# Reading a Binder Interface on Ribosome-Binding Factor A, One Edit at a Time

The target is ribosome-binding factor A from Bacteroidales.

Target sequence: MENTRLNRIERLLQKELGDMFIHVSSTFKGTILSVSEVRISPDLSVAKAYISVFPQSQSEYVIETLKNSSRSIRYELGKRIKNQVRVIPELIFKLDETLDKLETIDRLLAIDRDAVNAAEENDSEPQKD

Starting design: SLAEIILRLYKAVERNPNIIIKDIKKMKGDDPELKKTLKEFKKLRKKVKRRHRRYKKYVKRRNQ

The two are predicted to dock like this:
């Protein structure tokens, strides 16, 4: 099934890019980066690699550096996976914004808590001013 | 529901830290700045897990 083949290639790319980036971490002093997900086009020509960066303040610097190094990274990737794929995809680096969802959670909690407070506003802890 | 959306967001946020910690274990060097950053990252992960657990309890009590 085509999805199974694409999934295997995505996991291969995620693993190999992740291993390559262990050595790149020395370029970004005090910064953790990881490949959280790879999505590949059905024709295998383009792969989007989602990069997790911590601390978050380093995110733009890391992504810009990876984008500027895209050809060099693709060359090294190709040497690692040459025998497992026929085409080495072009690499597009995207920032993984999963941690930004904490801010979304905080906003939604405020809404949910207000709804609960409104429903329980029967003076369960009254302030008789 | 809003509770289901919040629970899914917590689950998504927890997934990312687990991937990063697994990759860090492969590192062989002793970089003091990286170790400090990893300590901060682990604190964030524990905080998210605790907040998620508390919210699950809150939702369960509300639905009784």
């Amino acid at each position: 099934m085509e999805n199974t083949r694409l999934n295997r290639i995505e996991r291969l790319l995620q693993k190999e890019l992740g291993d390559m980036f262990i050595h790149v971490s020395s370029t970004f002093k005090g910064t953790i980066l990881s490949v959280s997900e790879v999505r590949i086009s059905p024709d295998l020509s383009v792969a989007k690699a989602y990069i997790s960066v911590f601390p978050q303040s380093q995110s733009e610097y890391v992504i810009e550096t990876l984008k500027n190094s895209s050809r060099s990274i693709r060359y090294e990737l190709g040497k690692r996976i040459k025998n497992q794929v026929r085409v080495i995809p072009e690499l597009i680096f995207k920032l993984d914004e999963t941690l930004d969802k904490l801010e979304t959670i905080d906003r939604l909690l405020a809404i949910d808590r207000d709804a609960v407070n409104a429903a329980e506003e029967n003076d369960s802890e009254p302030q008789k001013d | 529901s809003l509770a289901e959306i919040i629970l899914r967001l917590y689950k998504a946020v927890e997934r990312n830290p687990n991937i990063i910690i697994k990759d860090i274990k492969k590192m062989k060097g002793d970089d003091p700045e990286l170790k400090k950053t990893l300590k901060e990252f682990k604190k964030l992960r524990k905080k998210v897990k605790r907040r998620h657990r508390r919210y699950k309890k809150y939702v369960k009590r509300r639905n009784q």

The structures and the changes in binding described here are all a computational model's predictions; none of them has been observed.

## Helix 1 and helix 2 against the target's strands and the T98–L102 stretch

Round 1 takes the starting design as the baseline and edits helix 1 of the binder. Is I20->H an upgrade?

Prediction: No, a downgrade, and a large one. The baseline stays as it is. In the baseline, the binder's I20 rests against the target's S52, on a strand. With H20 the model no longer settles on a reliable placement for the binder, so there are no new contacts to read. A likely reason is that histidine is polar where isoleucine is greasy, and this position seems to need a hydrophobic side chain.

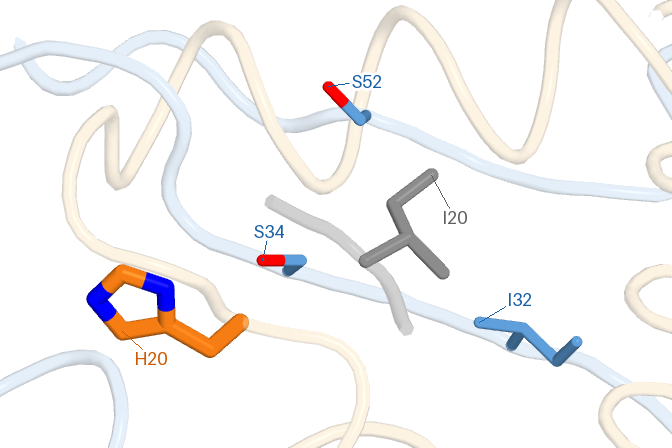
Close-up of I20->H laid onto the earlier design's pose, with the old side chain in gray, the new one in orange and target residues I32, S34 and S52 in blue. Here and below, any dashes link polar atoms that lie close in one sampled model; a bond that most other predictions lack is treated as absent in the text.

Round 2 moves to helix 2 of the binder. Can you tell me whether F41->L improves or worsens binding to the target?

Prediction: It improves it, by a plain margin, so L41 is carried into the baseline. Both side chains sit against the target's F54, so the main contact survives the edit. Around it, the binder's N16 and P17 now reach the target's L99, and L34 reaches G30. Leucine is smaller than phenylalanine but still hydrophobic, which may let the binder settle slightly differently. The contacts don't show that this is the cause.

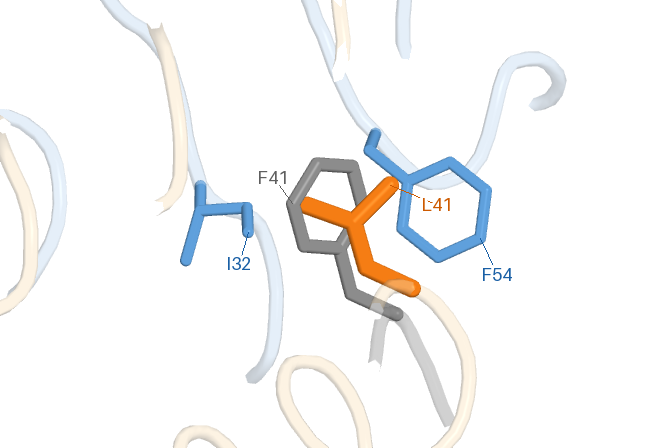
Close-up of F41->L, with target residues I32 and F54 drawn.

Round 3 returns to helix 1. If you tried V13->S in the binder, what outcome for binding would you anticipate?

Prediction: A decline, and a large one. The baseline keeps V13. That valine lies against the target's T98, K101 and L102. With S13 the model again finds no placement it trusts, so the serine's own contacts can't be described. The probable problem is the loss of a hydrophobic side chain, since serine is both smaller and polar.

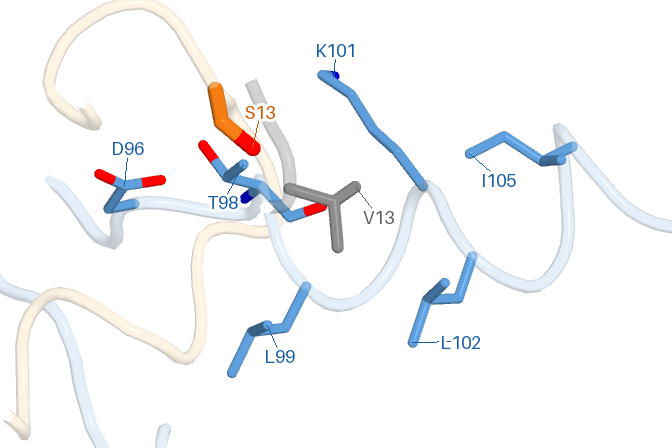
Close-up of V13->S laid onto the earlier design's pose, with target residues D96, T98, L99, K101, L102 and I105 drawn.

Round 4 stays near the end of helix 1. Is P17->L an upgrade?

Prediction: Yes, an upgrade, and a plain one. L17 joins the baseline. Proline and leucine both touch the target's L99, so the partner is unchanged. Elsewhere the picture is mixed. The binder's L44 picks up L102, while L2 loses I111, V13 loses K101 and I20 loses I32. Leucine is a larger, more flexible hydrophobic residue than proline, which probably suits a leucine partner. The contact list alone doesn't account for the gain.

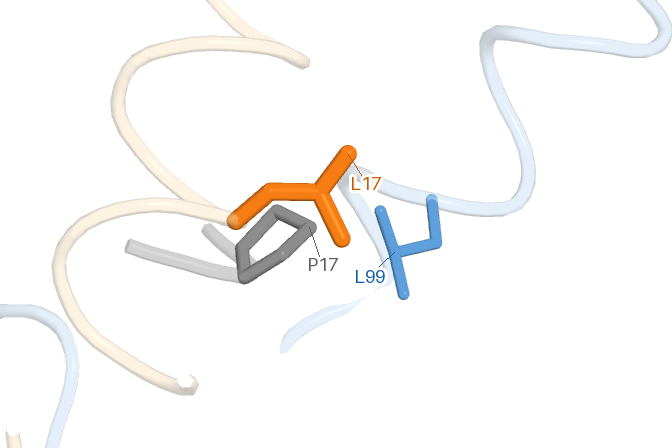
Close-up of P17->L, with target residue L99 drawn.

Round 5 goes back to position 13 with a gentler change. Can you tell me whether V13->A improves or worsens binding to the target?

Prediction: It worsens it, though not as severely as serine did. V13 stays in the baseline. Here V13 touches only L102 on the target, and A13 still reaches it. The binder's D23 also loses its contact with S34. Alanine keeps the hydrophobic character but is smaller than valine, so a thinner contact is a reasonable guess at the cause.

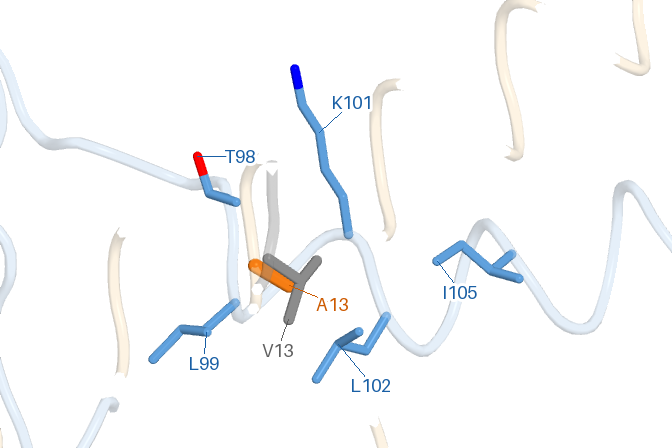
Close-up of V13->A, with target residues T98, L99, K101, L102 and I105 drawn.

## The patch around T98, L99 and F54

Round 6 makes two edits together, one in each helix. If you tried N16->V with L41->F in the binder, what outcome for binding would you anticipate?

Prediction: An improvement, of plain size, and both edits enter the baseline. N16 has a hydrogen bond to the target's D96 and a contact with T98. V16 gives up the hydrogen bond, keeps T98 and adds L99. At position 41, phenylalanine returns and still sits on F54. The binder's L2 regains I111, R15 forms a hydrogen bond to the backbone of S36, and D23 trades S34 for I22. Valine's hydrophobic surface plausibly suits L99, but the edits arrive as a pair, so neither can be given the credit.

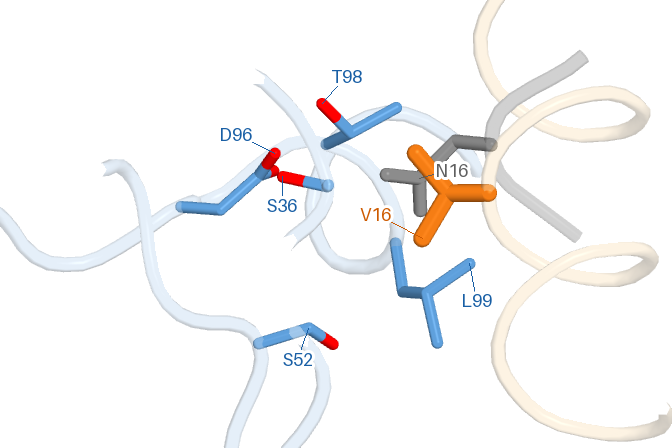
Close-up of N16->V, made together with L41->F, with target residues S36, S52, D96, T98 and L99 drawn.

Round 7 repeats an earlier edit on the changed baseline. Is V13->A an upgrade?

Prediction: No, more of a sidegrade. The baseline keeps V13. The valine now touches the target's T98 and L102, and the alanine keeps only L102. The binder's L34 also loses I32. The same edit is predicted to hurt in round 5, before V16 and F41 are in place. Perhaps the newer baseline depends less on this side chain, though the contacts don't establish why.

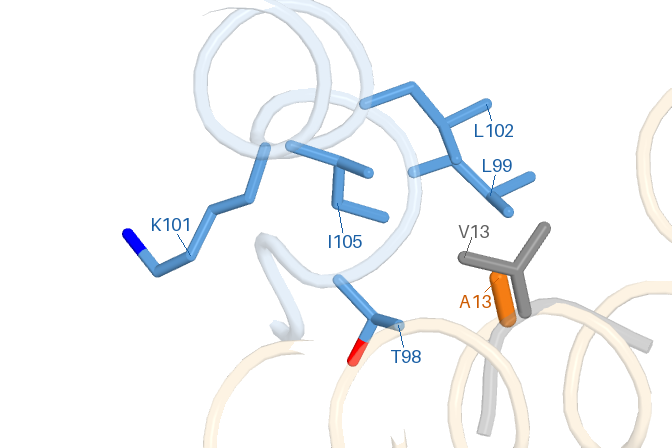
Close-up of V13->A in the newer baseline, with target residues T98, L99, K101, L102 and I105 drawn.

Round 8 tests helix 2 again. Can you tell me whether F41->I improves or worsens binding to the target?

Prediction: Neither; it looks neutral, and F41 stays. Isoleucine sits on the target's F54 just as phenylalanine does. Nearby, the binder's I20 gains I32 and L34 gains G30, while T37 exchanges its contact with I32 for a hydrogen bond to the backbone of G30. A sensible inference is that F54 accepts either hydrophobic shape.

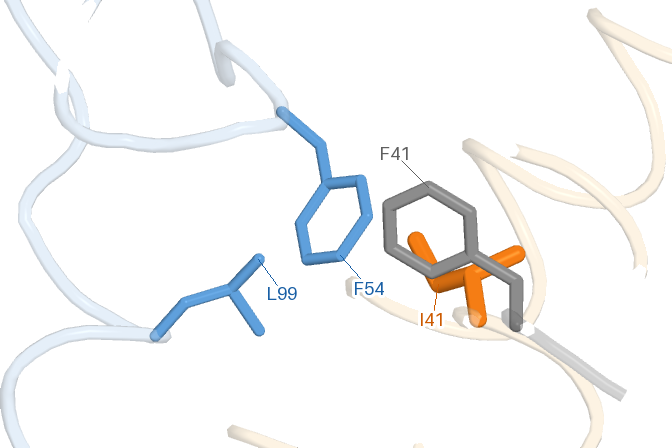
Close-up of F41->I, with target residues F54 and L99 drawn.

Round 9 puts a ring at position 16 of helix 1. If you tried V16->H in the binder, what outcome for binding would you anticipate?

Prediction: A decline, of plain size, so V16 remains. The valine touches the target's T98 and L99. The histidine keeps T98, adds S36 and D96, and makes a hydrogen bond to S52, but loses L99. More contacts and a new hydrogen bond don't bring a better prediction here. One reading is that a polar side chain is a poor trade for hydrophobic contact with L99.

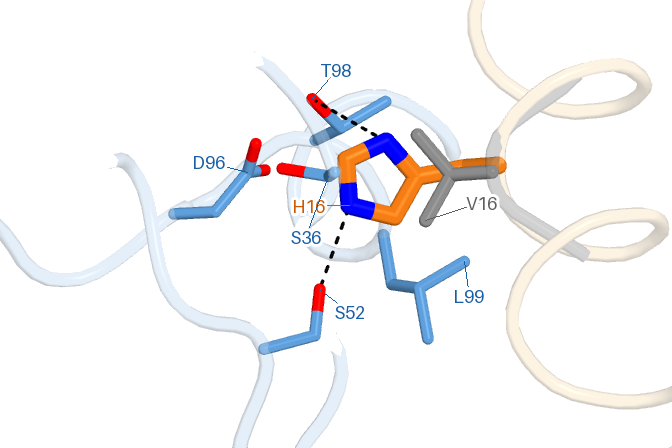
Close-up of V16->H, with target residues S36, S52, D96, T98 and L99 drawn.

## The far end of helix 2, the strand edge and the charged rim

Round 10 looks toward the end of helix 2. Is Y58->I an upgrade?

Prediction: No, more of a sidegrade. Y58 stays in the baseline. The tyrosine only grazes the target's D112, R113 and V116, and I58 has no lasting contact with the target at all. The binder's neighboring Y55 picks up D112. Since Y58 contributes so little contact to begin with, it probably has little to lose.

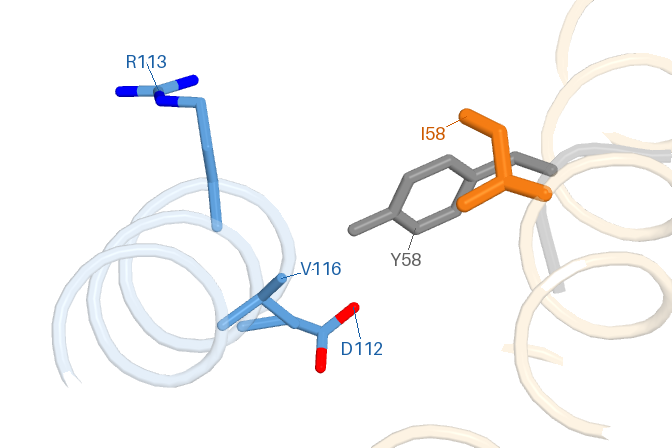
Close-up of Y58->I, with target residues D112, R113 and V116 drawn.

Round 11 returns to helix 1. Can you tell me whether I19->T improves or worsens binding to the target?

Prediction: Neither; it looks neutral, and the baseline keeps I19. The isoleucine rests on the target's S36. The threonine makes only light contact with Q14, S34, V35 and S36, and the binder's R15 loses its hydrogen bond to the backbone of S36. Threonine is more polar than isoleucine, but with a serine as the main partner, that may matter little.

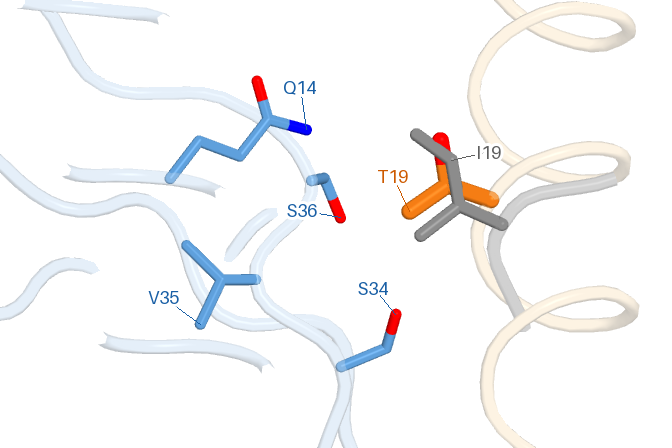
Close-up of I19->T, with target residues Q14, S34, V35 and S36 drawn.

Round 12 removes a single hydroxyl group from helix 1. If you tried Y10->F in the binder, what outcome for binding would you anticipate?

Prediction: Essentially no change, so Y10 stays. Tyrosine and phenylalanine both lie against the target's I105. The aromatic ring is common to the two, and the hydroxyl has no recorded contact with the target, so the ring is probably what counts at this spot.

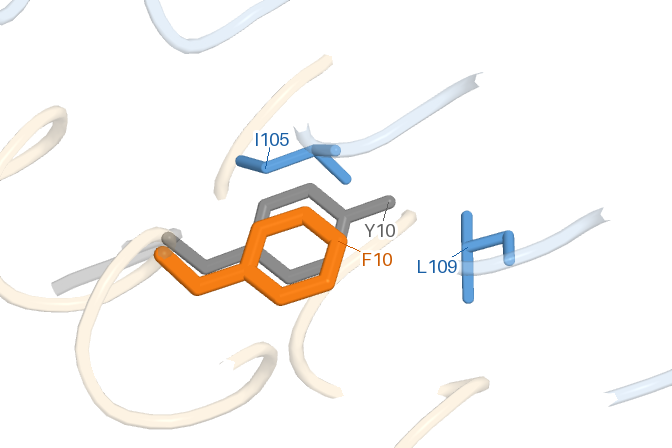
Close-up of Y10->F, with target residues I105 and L109 drawn.

Round 13 removes a charge near the end of helix 1. Is K26->L an upgrade?

Prediction: No, more of a sidegrade. The baseline holds on to K26. The lysine forms a salt bridge with the target's D19 and also touches I22. The leucine loses the salt bridge and keeps I22. A hydrophobic side chain suits I22, which may offset the lost charge pairing.

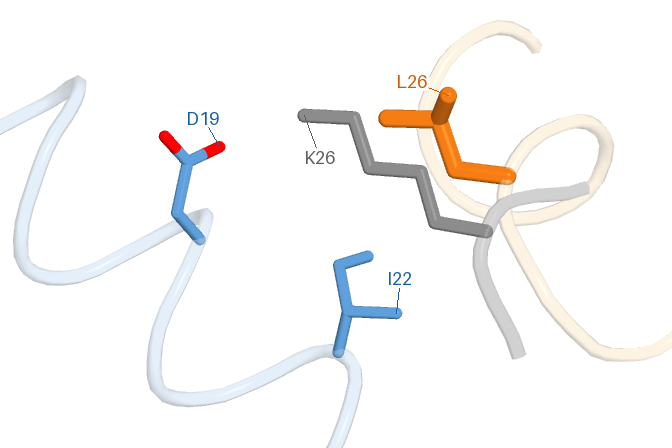
Close-up of K26->L, with target residues D19 and I22 drawn.

Round 14 tries a polar, uncharged residue at the same position. Can you tell me whether K26->N improves or worsens binding to the target?

Prediction: Neither; it looks neutral, and K26 stays. Asparagine loses the salt bridge with the target's D19 and merely brushes I22. Unlike leucine, it offers no hydrophobic contact in return. Taken with round 13, this suggests that neither of the lysine's contacts contributes much to the predicted binding.

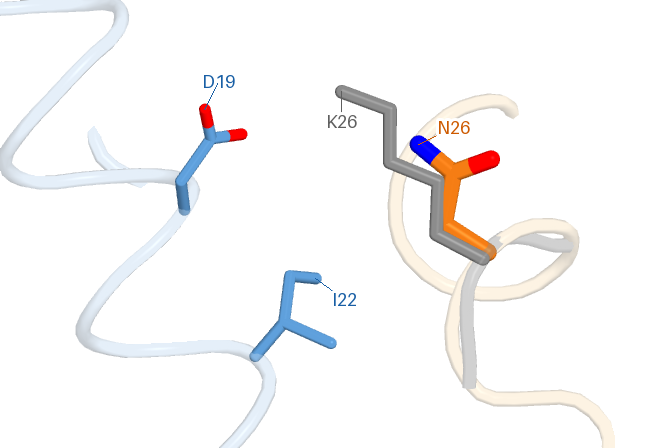
Close-up of K26->N, with target residues D19 and I22 drawn.

## From F54 across to the target's D106–D112 helix

Round 15 adds a hydroxyl to the ring at position 41 in helix 2. If you tried F41->Y in the binder, what outcome for binding would you anticipate?

Prediction: Essentially no change. F41 remains in the baseline. Both rings sit on the target's F54, and no other contact shifts. Tyrosine keeps the aromatic face, which is probably why F54 tolerates it.

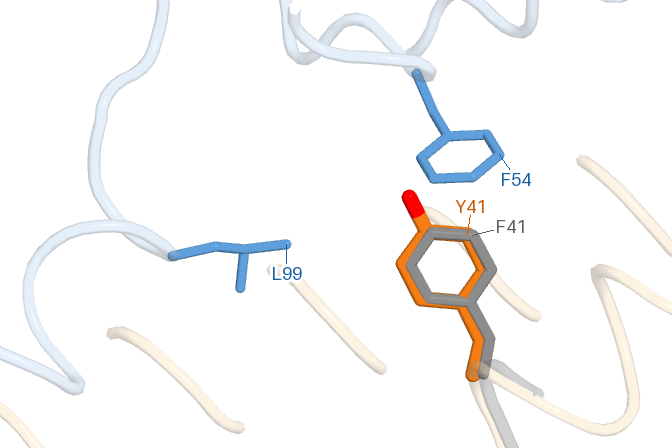
Close-up of F41->Y, with target residues F54 and L99 drawn.

Round 16 places a positive charge near the end of helix 2. Is Y58->R an upgrade?

Prediction: No, more of a sidegrade, so Y58 stays. The tyrosine's light touches on the target's D112, R113 and V116 disappear, and the arginine finds no steady partner. The binder's Y55 again gains D112. Arginine could in principle pair with an aspartate, but the model shows no such salt bridge.

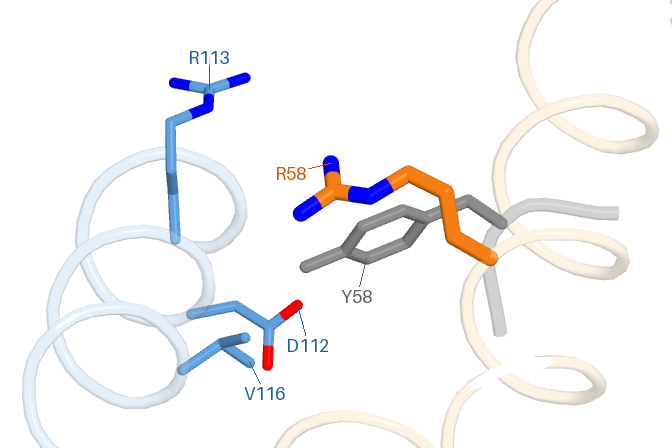
Close-up of Y58->R, with target residues D112, R113 and V116 drawn.

Round 17 brings a much larger side chain to helix 2. Can you tell me whether T37->W improves or worsens binding to the target?

Prediction: Neither; it looks neutral, and T37 is kept. The threonine touches the target's I32 and F54. The tryptophan keeps both and adds P55, while the binder's I20 gains F54. Tryptophan's large aromatic surface explains the wider reach, but the extra contact earns no predicted gain, and the contacts don't say why.

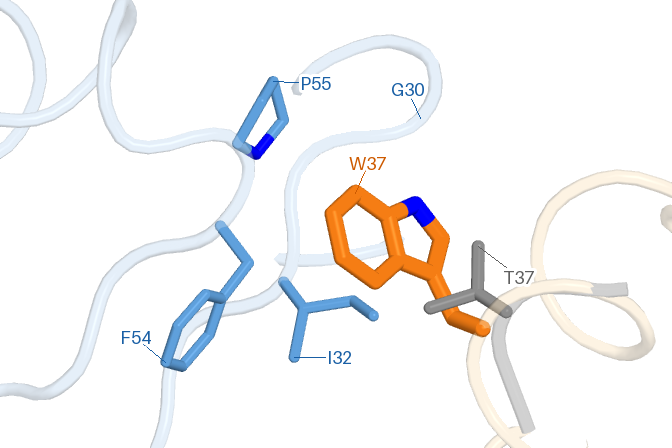
Close-up of T37->W, with target residues G30, I32, F54 and P55 drawn.

Round 18 shifts to the start of helix 1. If you tried L2->I in the binder, what outcome for binding would you anticipate?

Prediction: Essentially no change, and L2 stays. The leucine touches the target's L108, I111 and D112. The isoleucine keeps L108 and D112 but loses I111. The two residues are alike in size and greasiness, which likely explains the flat result.

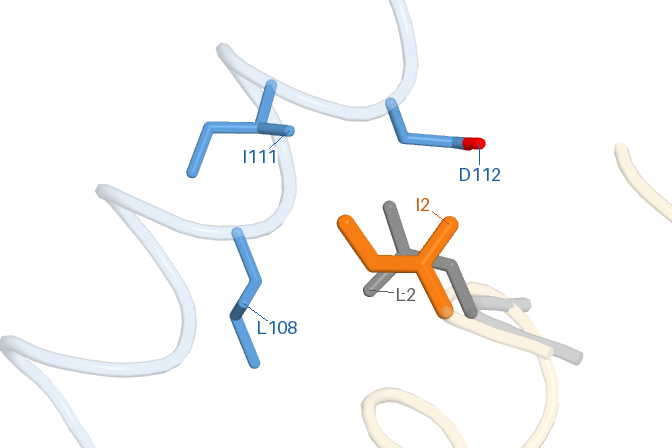
Close-up of L2->I, with target residues L108, I111 and D112 drawn.

Round 19 removes a charge from helix 2. Is R51->S an upgrade?

Prediction: No, more of a sidegrade. R51 stays. The arginine forms a salt bridge with the target's D106. The serine loses it and only skims L109, while the binder's L2 loses I111. As at K26, a single salt bridge seems to add little to the predicted binding, perhaps because it sits among many other contacts.

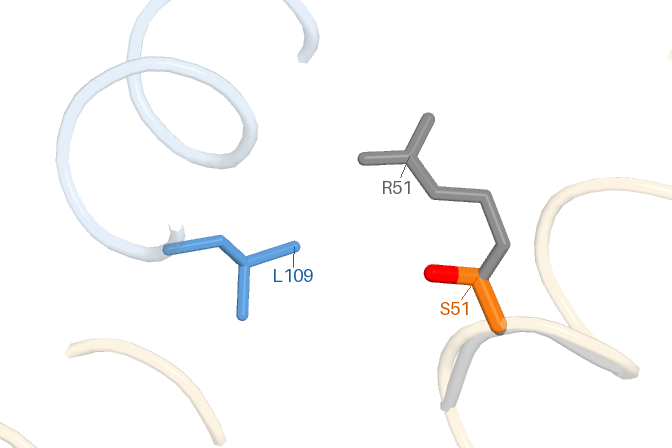
Close-up of R51->S, with the old binder laid onto the new pose and target residue L109 drawn.

## The best design

The best design overall is the baseline set in round 6. It differs from the starting design by V16 and L17, with F41 back in its original place, and its predicted binding is far better than the start's.

Final design: SLAEIILRLYKAVERVLNIIIKDIKKMKGDDPELKKTLKEFKKLRKKVKRRHRRYKKYVKRRNQ

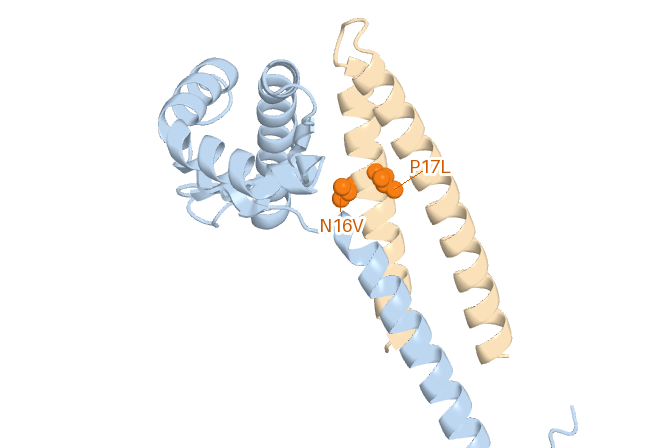
The whole final complex, with the target in pale blue, the binder in pale orange and the side chains that differ from the start as orange spheres.

## What this target wants from a binder

The predictions favor a hydrophobic stripe along helix 1. I20, facing S52, should stay hydrophobic, since histidine there is predicted to be very costly. V13, facing T98 and L102, should avoid serine. Alanine is less clear-cut, predicted to hurt in one baseline and to be neutral in a later one.

Near L99, leucine is favored over proline at position 17. Valine at 16 belongs to the best design, though it arrived together with F41. Histidine at 16 is best avoided, even though it gains a hydrogen bond.

On helix 2, position 41 needs a side chain that can cover F54. Phenylalanine, isoleucine and tyrosine look equivalent in the final baseline, and leucine helped in an earlier one.

Other positions leave more freedom. Position 10 accepts either aromatic ring tried against I105, position 2 accepts leucine or isoleucine beside L108, and positions 19, 37 and 58 tolerate every change tried. The salt bridges from K26 to D19 and from R51 to D106 can each be lost without a predicted penalty, though losing both at once is untested. I6, L9, I24 and L44 also line the modelled interface, but no edit tests them, so their importance remains open.

The broad advice the predictions favor is to protect the greasy contacts around L99, L102 and F54 first, and not to count on an added polar contact to repay a lost hydrophobic one.